Scientist: The target is an HPt domain-containing protein from Mongoliitalea: MPINLNIIDVLAEGDIEFKNELVTALYNSLNEFKERYILGAREHDMAAIQEIRHKVKPSLSLFEMHELTRIVYEGKAILEENGFSPEFRDHLILFRQQVDQAIAYIKPLVEA

The starting binder is a nanobody, numbered sequentially along its chain: EVQLVESGGGLVQAGGSLRLSCVASGIDIGKSLIAWYRQPPGNERDWVATIHRGKSEYADSVKGRFTVSRDNAKNTLYLQMNSLEPEDTATYYCWDFFGLIWGQGTLVTVSS

Structure prediction before any mutation:
């Protein structure tokens, strides 16, 4: 599973309004992550990618998003070693697939 | 504008205690999900503890030694650190899930 949704239920403790706020915030964070990461890559802006990675990494950890976390760390290593290379371009395809999968997984809960 | 300001770090001997504070502005800490992270020298930031609505979670490495709490009237989050070990040496940060905002950090050095 791309996101451990049980953690959201544990944190909400039956408070439906707070659960909706958590879900909406995570959804918005993932969309911001996708948008700023891809923009940074398009503009060859390493600092922008580092900044958005830094901002969202705690959310990936908190909600046990292991596959996206792994891909993000692999992308960091590729970027630091090879820059905006063909290897980094391949990473972006995988990153987009994984972040889109996570967004799709949580989106139905935002609309509830 | 959301800001988080950590304080209370310092030099302490192994076995000692410190209490860190994180003062928030621009958000209501009682309606937010805020976490403590730490960055050991030369390493990545690691999750330490999270508090929401009186419920707290801890990384295994600090369970039983660290306690997170908050004072909503002062809009402040606390981290009580007991039985400190040299491995607890790090810069400690607050992070706000909803705003994706880091504090500037407070340095804790634990000497043997």
């Amino acid at each position: 599973m791309p996101i451990n949704l049980n953690i959201i239920d544990v944190l909400a403790e039956g408070d439906i309004e707070f659960k909706n706020e958590l879900v909406t915030a995570l959804y918005n964070s993932l969309n911001e992550f996708k948008e700023r990461y891809i923009l940074g890559a398009r503009e060859h802006d390493m600092a922008a990618i580092q900044e958005i990675r830094h901002k969202v990494k705690p959310s990936l950890s908190l909600f046990e998003m292991h596959e996206l976390t792994r891909i993000v760390y692999e992308g960091k290593a590729i970027l630091e070693e090879n820059g905006f290379s063909p290897e980094f371009r391949d990473h972006l395809i995988l990153f987009r697939q994984q972040v889109d999968q996570a967004i799709a997984y949580i989106k139905p809960l935002v609309e509830a | 504008e959301v800001q988080l300001v950590e304080s209370g770090g310092g030099l302490v001997q192994a076995g000692g205690s410190l209490r860190l504070s994180c003062v928030a502005s621009g958000i209501d800490i009682g309606k937010s999900l805020i976490a403590w992270y730490r960055q050991p020298p030369g390493n990545e930031r690691d999750w330490v503890a999270t508090i929401h609505r009186g419920k707290s979670e801890y990384a295994d490495s600090v369970k039983g030694r660290f306690t997170v709490s908050r004072d909503n009237a002062k809009n402040t989050l606390y981290l009580q650190m007991n039985s400190l070990e040299p491995e607890d040496t790090a810069t400690y940060y607050c992070w706000d899930f909803f705003g994706l905002i880091w504090g500037q950090g407070t340095l804790v050095t634990v000497s043997s």

Where does it sit?

Colleague: On a mostly helical surface, where target L11, F18, L22, A25, P58 and F63 provide nonpolar area, bordered by the acidic loop residues E13 and D15 and the basic K55 and K57. All structures and outcomes here come from computation, with nothing measured at the bench.

Scientist: The first candidate is H52R/K55G, in CDR2. Binder H52 touches target L11 and F18 and hydrogen-bonds to the L11 backbone, while binder K55 rests against target E13. What happens?

Colleague: Predicted affinity rises, and this becomes the reference. R52 stays against L11 and forms a salt bridge with E13. G55 only grazes E13, but neighboring binder G54 gains a backbone hydrogen bond to it. Arginine plausibly suits this acidic loop, and glycine may let the backbone approach, though their contributions can't be separated.

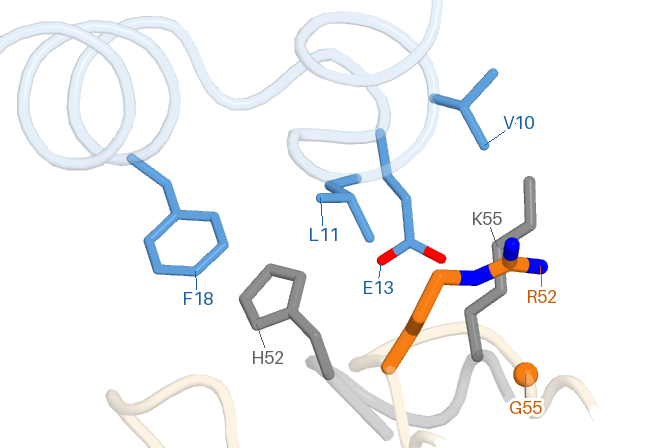
H52R/K55G near target L11, E13 and F18, with old side chains gray, new ones orange and target residues blue. Only one of the repeated predictions is pictured each time, with dashes for its possible hydrogen bonds; the description keeps to bonds found in a majority of the models.

Scientist: What about F97I/L100K in CDR3? F97 sits among target L22, A25, L26, S59 and F63, and L100 touches target S29.

Colleague: It is a far poorer predicted binder, with no reliable placement on the target. Isoleucine may fill the aromatic ring's space badly, or lysine may be repelled by nearby target K55.

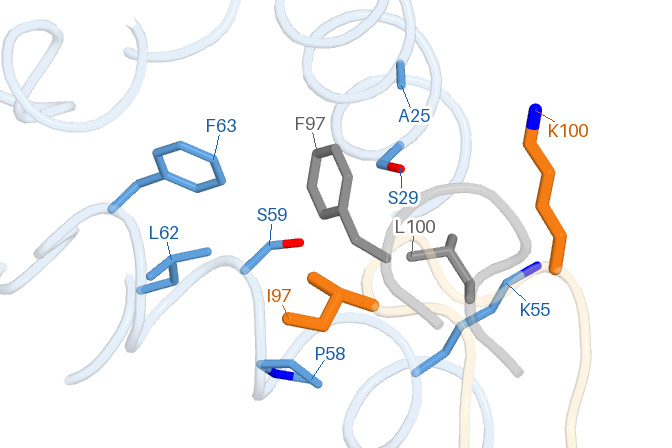
F97I/L100K with target A25, S29, K55 and F63.

Scientist: And G55T/F97L? Binder G55 brushes target E13, and F97 occupies that largely nonpolar pocket.

Colleague: Predicted affinity falls sharply, and the binding mode is uncertain. Leucine is hydrophobic but lacks the broad, flat ring, while branched threonine could strain the CDR2 turn. Either might be responsible.

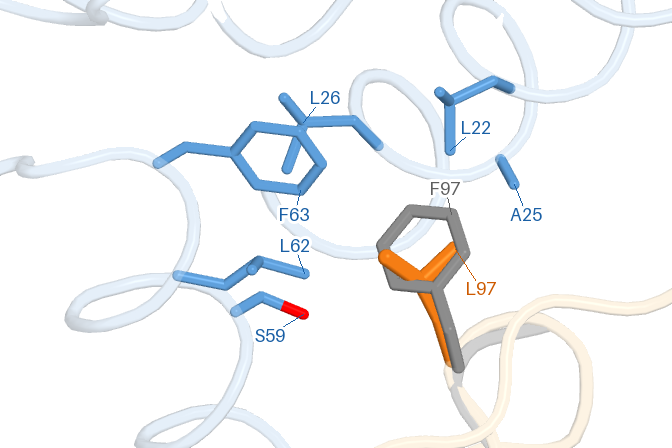
F97L with target L22, A25, L26 and F63.

Scientist: How does R53K/G54D/W95Q fare? Binder R53 pairs with target D15, and G54 bonds to E13. W95, in CDR3, lies against target P58 and S59 and hydrogen-bonds to the backbone of target K55.

Colleague: It is far inferior by the score, and no dependable pose emerges. I suspect both the acid introduced beside an acidic loop and the loss of a ring against proline, but these three swaps come only together.

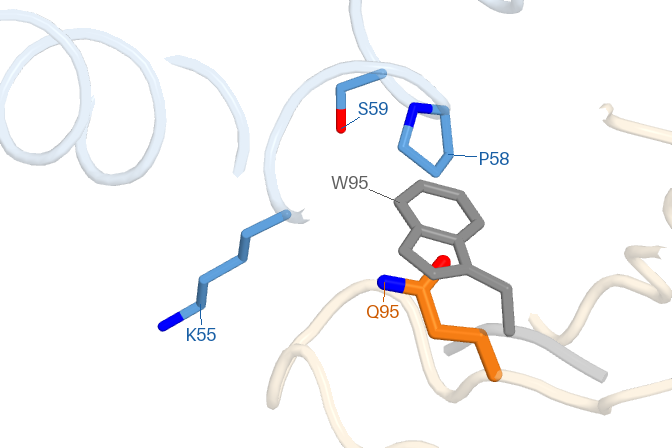
W95Q with target K55, P58 and S59.

Scientist: Take R52Q/F97L/L100V. R52 contacts target L11 and E13, F97 fills the pocket by L22, and L100 meets S29.

Colleague: That is expected to reduce affinity greatly, leaving no trustworthy structure to inspect. Glutamine gives up the charge facing the acidic loop and both CDR3 side chains shrink, so several losses may add up.

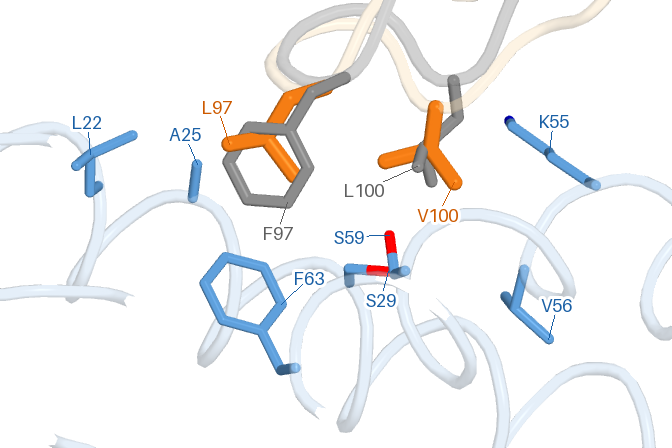
F97L/L100V with target L22, A25, S29 and F63.

Scientist: What of G55A/E57A in CDR2? G55 skims target E13, and E57 has no consistent partner.

Colleague: Predicted affinity is essentially unchanged, so the reference stays. A55 touches target V10 and E13, with a backbone hydrogen bond to E13, while A57 makes no lasting contact. Binder L33 gains target F18, and W47 gains I7 and a backbone bond to S61. However, the R52 and G54 links to E13 go, as does the W95 hydrogen bond. Gains and losses may cancel.

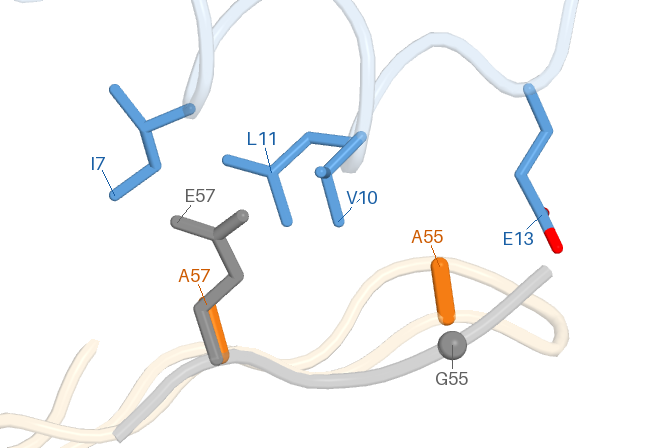
G55A/E57A, with the old binder overlaid on the new pose, near target I7, V10, L11 and E13.

Scientist: Suppose the swap is L100W alone, replacing the leucine against target S29.

Colleague: It is predicted to destabilize the complex. W100 hydrogen-bonds to S29 and spreads across target E32, I52, K55 and V56, while binder W95 loses its bond to the target K55 backbone. The added contact brings no benefit, perhaps because a bulky ring suits this partly charged patch poorly.

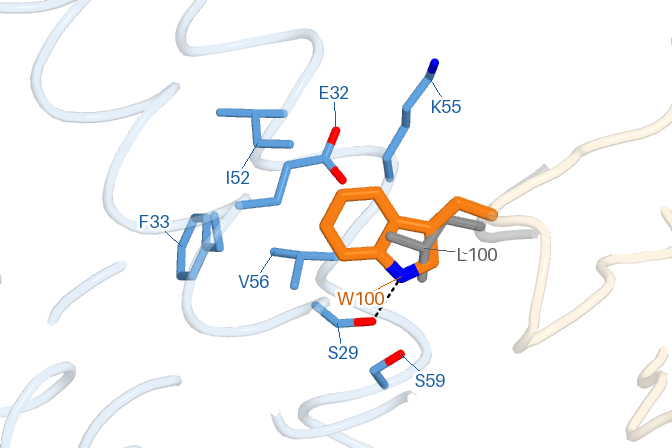
L100W with target S29, E32, I52, K55 and V56.

Scientist: Then K31S/R52P/F98L? K31, in CDR1, hardly reaches target F18. R52 engages L11 and E13, and F98, in CDR3, covers target F18, E21, L22 and A25.

Colleague: Predicted affinity drops steeply, and the binder cannot be placed with confidence. Proline removes a salt bridge and constrains the backbone, and leucine offers less surface than phenylalanine. Neither can be singled out, nor K31S excluded.

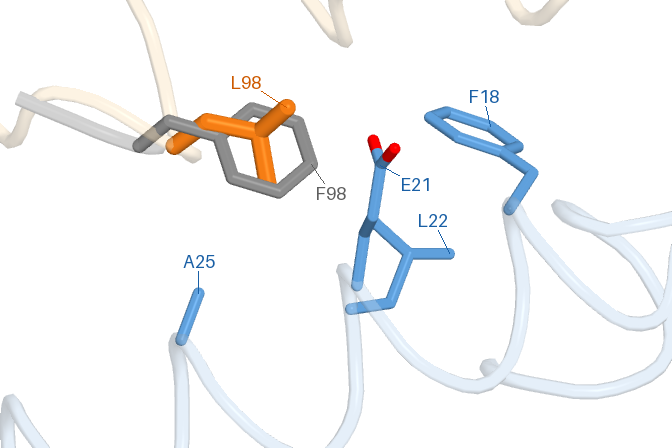
F98L with target F18, E21, L22 and A25.

Scientist: How about L100Y, again replacing the leucine beside target S29?

Colleague: It is inferior by the score. Y100 touches target S29 and K55 and hydrogen-bonds to the A25 backbone, but binder W95 and W102 lose their bonds to the target backbone at K55 and H54. As with tryptophan, I infer that a large aromatic fits awkwardly here.

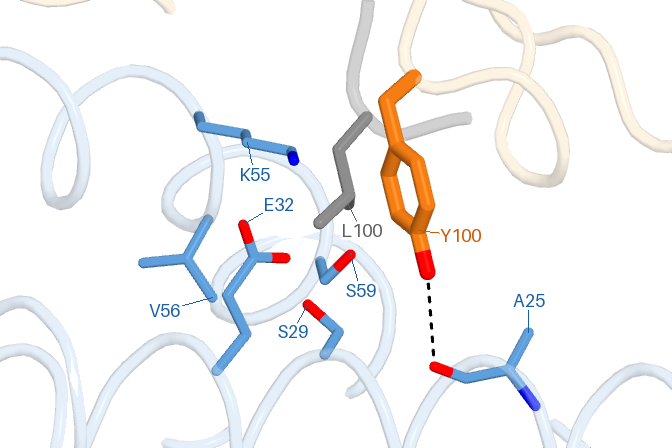
L100Y with target A25, S29 and K55.

Scientist: Consider R52Y/R53K/F98L. The two arginines pair with target E13 and D15 respectively, and F98 spans F18, E21, L22 and A25.

Colleague: This is a poorer predicted binder. Y52 retains L11, K53 just skirts E13, and both salt bridges vanish. L98 no longer reaches A25, and binder F97 loses L22. Binder R45 and D46 gain polar links to target K57, apparently too little to offset the weaker contact with the acidic loop and nonpolar face.

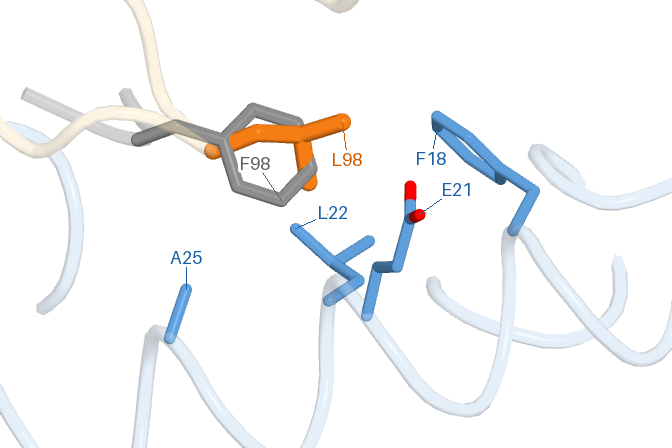
F98L with target F18, E21, L22 and A25.

Scientist: What does F98Y/L100K do? F98 lies on that face around target F18, and L100 on S29.

Colleague: It is predicted to destabilize the complex severely, with no settled pose. Both candidates containing L100K fare badly, which would fit repulsion from target K55, though the added hydroxyl at 98 could also contribute.

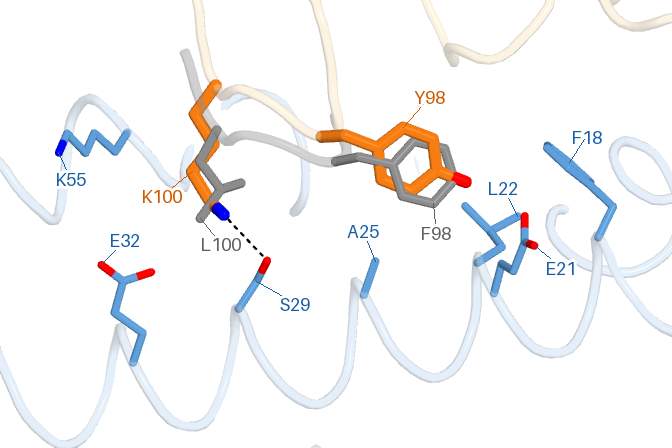
F98Y/L100K with target F18, L22, S29 and K55.

Scientist: And F97G/F98Y? Between them, these phenylalanines cover target F18, E21, L22, A25, L26, S59 and F63.

Colleague: The score is about level, and the reference stands. The pose shifts, though. G97 has only glancing contact with target L11, L22 and L62, Y98 keeps just F18, and binder R52 leaves L11 and E13. Binder E44 trades target K57 for target R53 and H54. The contacts don't readily explain the tie, and it may reflect a different fit, leaving open whether F97 is dispensable in the original one.

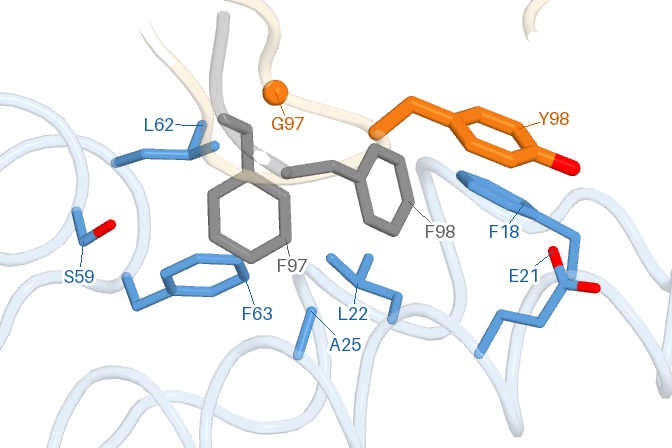
F97G/F98Y with target F18, L22, L62 and F63.

Scientist: What about F97L/L100M, replacing the ring in the pocket by target L22 and the leucine at S29?

Colleague: Predicted affinity falls a long way. L97 keeps L22 and F63 but loses A25, L26 and S59. M100 extends from S29 to target E32, K55 and V56, and the W95 hydrogen bond goes. Every candidate with F97L does very poorly, suggesting that leucine underfills the pocket, although it never appears alone.

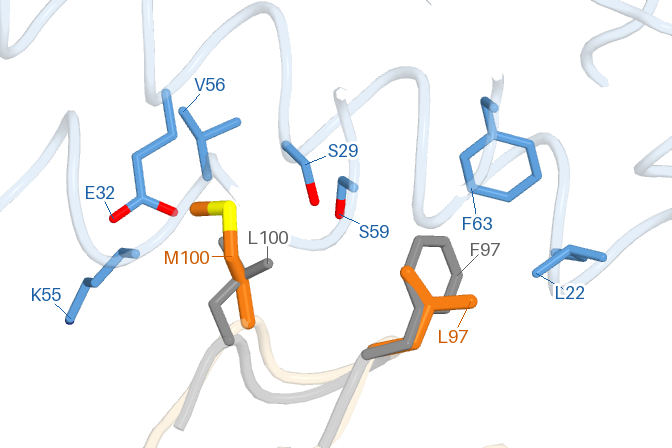
F97L/L100M with target L22, S29, K55 and F63.

Scientist: How does S56T/G99L/L100E compare? Binder S56 and G99 have no regular target contact, and L100 touches S29.

Colleague: It is expected to enhance affinity, and all three swaps enter the reference. T56 and L99 remain without steady partners. E100 hydrogen-bonds to S29 and forms a salt bridge with target K55, despite sitting near the like-charged E32. Binder W47 gains target L62, T50 gains L11, and R52 now pairs with D15. The new charge pair at 100 is a plausible cause, but isn't isolated. The W95 and W102 hydrogen bonds disappear here too, so their loss alone is unlikely to explain the earlier setbacks.

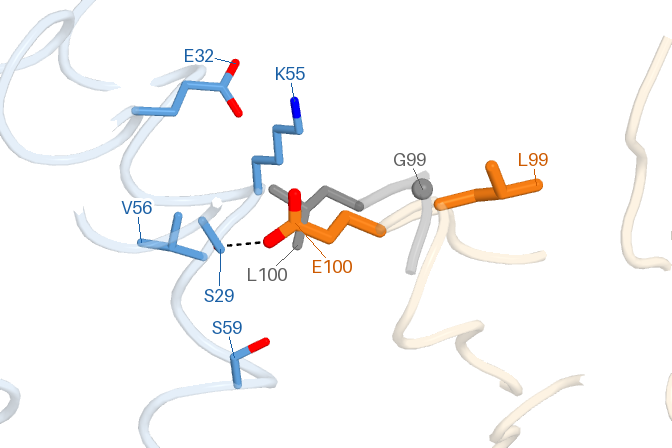
L100E/G99L with target S29, E32 and K55.

Scientist: What follows from R52D? That arginine now lies against target L11 and F18 and pairs with D15.

Colleague: A much poorer predicted binder. D52 still touches L11 and F18, but the salt bridge is gone, along with the backbone bonds from binder G54 and G55 to E13 and the pairing of binder E44 with target K76. This single swap suggests that charge matters, since an acid facing E13 and D15 should be repelled.

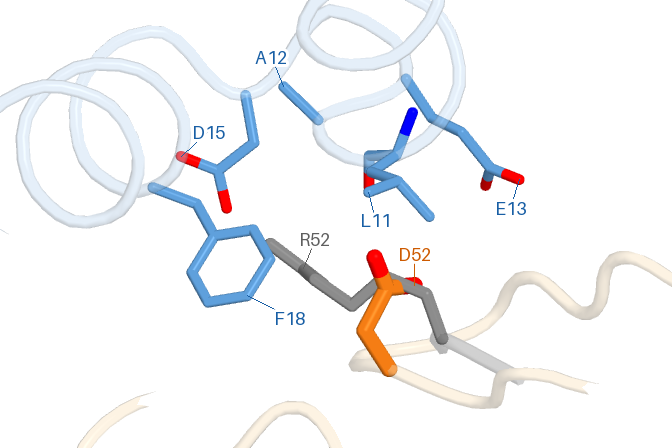
R52D with target L11, E13, D15 and F18.

Scientist: And S32Y, in CDR1, where serine makes only slight contact with target F18?

Colleague: It is expected to reduce affinity. Y32 finds no lasting partner on the target, and the contacts offer no clear explanation.

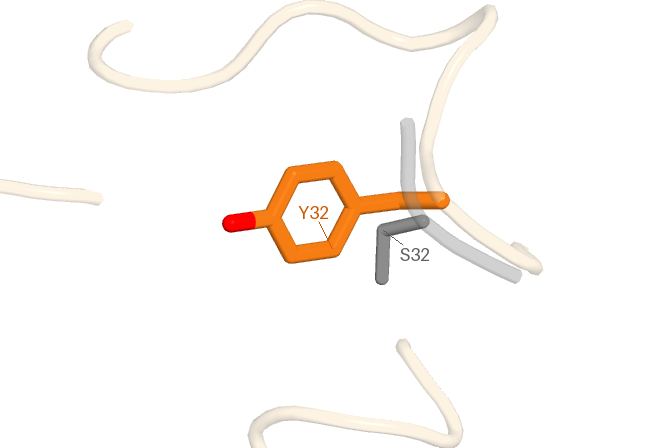
S32Y, with no target residue close enough to be drawn.

Scientist: What about E57A alone? In this reference, binder E57 rests against target V10.

Colleague: Predicted affinity rises substantially, making this the reference. A57 contacts target I7. Binder W47 gains I7 and a backbone bond to S61, and L33 gains F18. W95 loses S59, while E100 gives up its S29 bond but also moves away from E32. Removing a charge from beside nonpolar residues probably allows a closer fit. The earlier tie with G55A/E57A may reflect G55A or the different background.

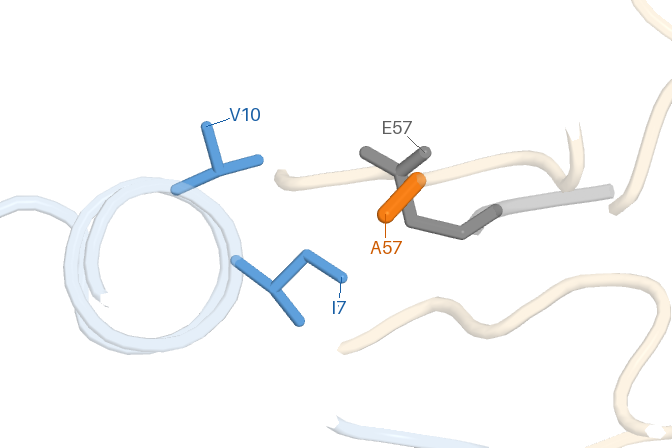
E57A with target I7 and V10.

Scientist: Which design comes out best overall?

Colleague: The one carrying H52R/K55G/S56T/E57A/G99L/L100E, a far better predicted binder than the start, with a confidently modelled interface: EVQLVESGGGLVQAGGSLRLSCVASGIDIGKSLIAWYRQPPGNERDWVATIRRGGTAYADSVKGRFTVSRDNAKNTLYLQMNSLEPEDTATYYCWDFFLEIWGQGTLVTVSS

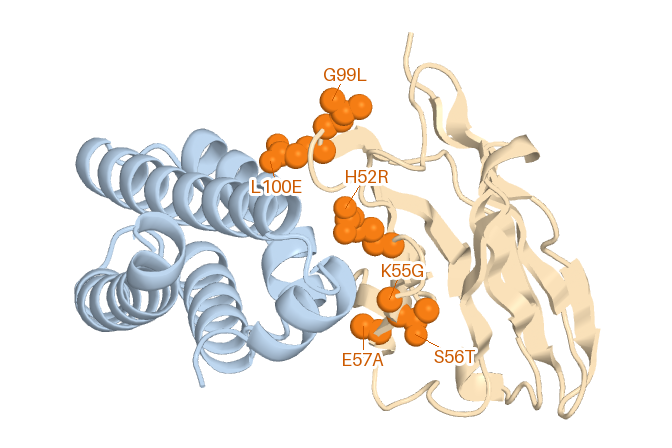
The final complex, with target pale blue, binder pale orange and side chains that differ from the start as orange spheres.

Scientist: So what does this target want from a binder?

Colleague: The predictions favor a nonpolar center with matching charges around it. In this pose, binder F97 and F98 cover the face formed by target F18, L22, A25 and F63. Binder Y37, W95 and W102 gather around P58, while L33, W47 and T50 meet the region around I7 and L11, though most of these are never varied.

At the acidic loop, the predictions favor arginines at binder 52 and 53 toward D15, and glycines at 54 and 55 whose backbone reaches E13. They also favor a small, uncharged alanine at 57 beside I7, and glutamates at binder 100 and 44 facing target K55 and K57. They disfavor an acid at 52, large aromatics at 100 and tyrosine at 32. With less certainty, because these swaps come only in combinations, they also argue against lysine at 100 and aliphatic replacements for the phenylalanines at 97 and 98.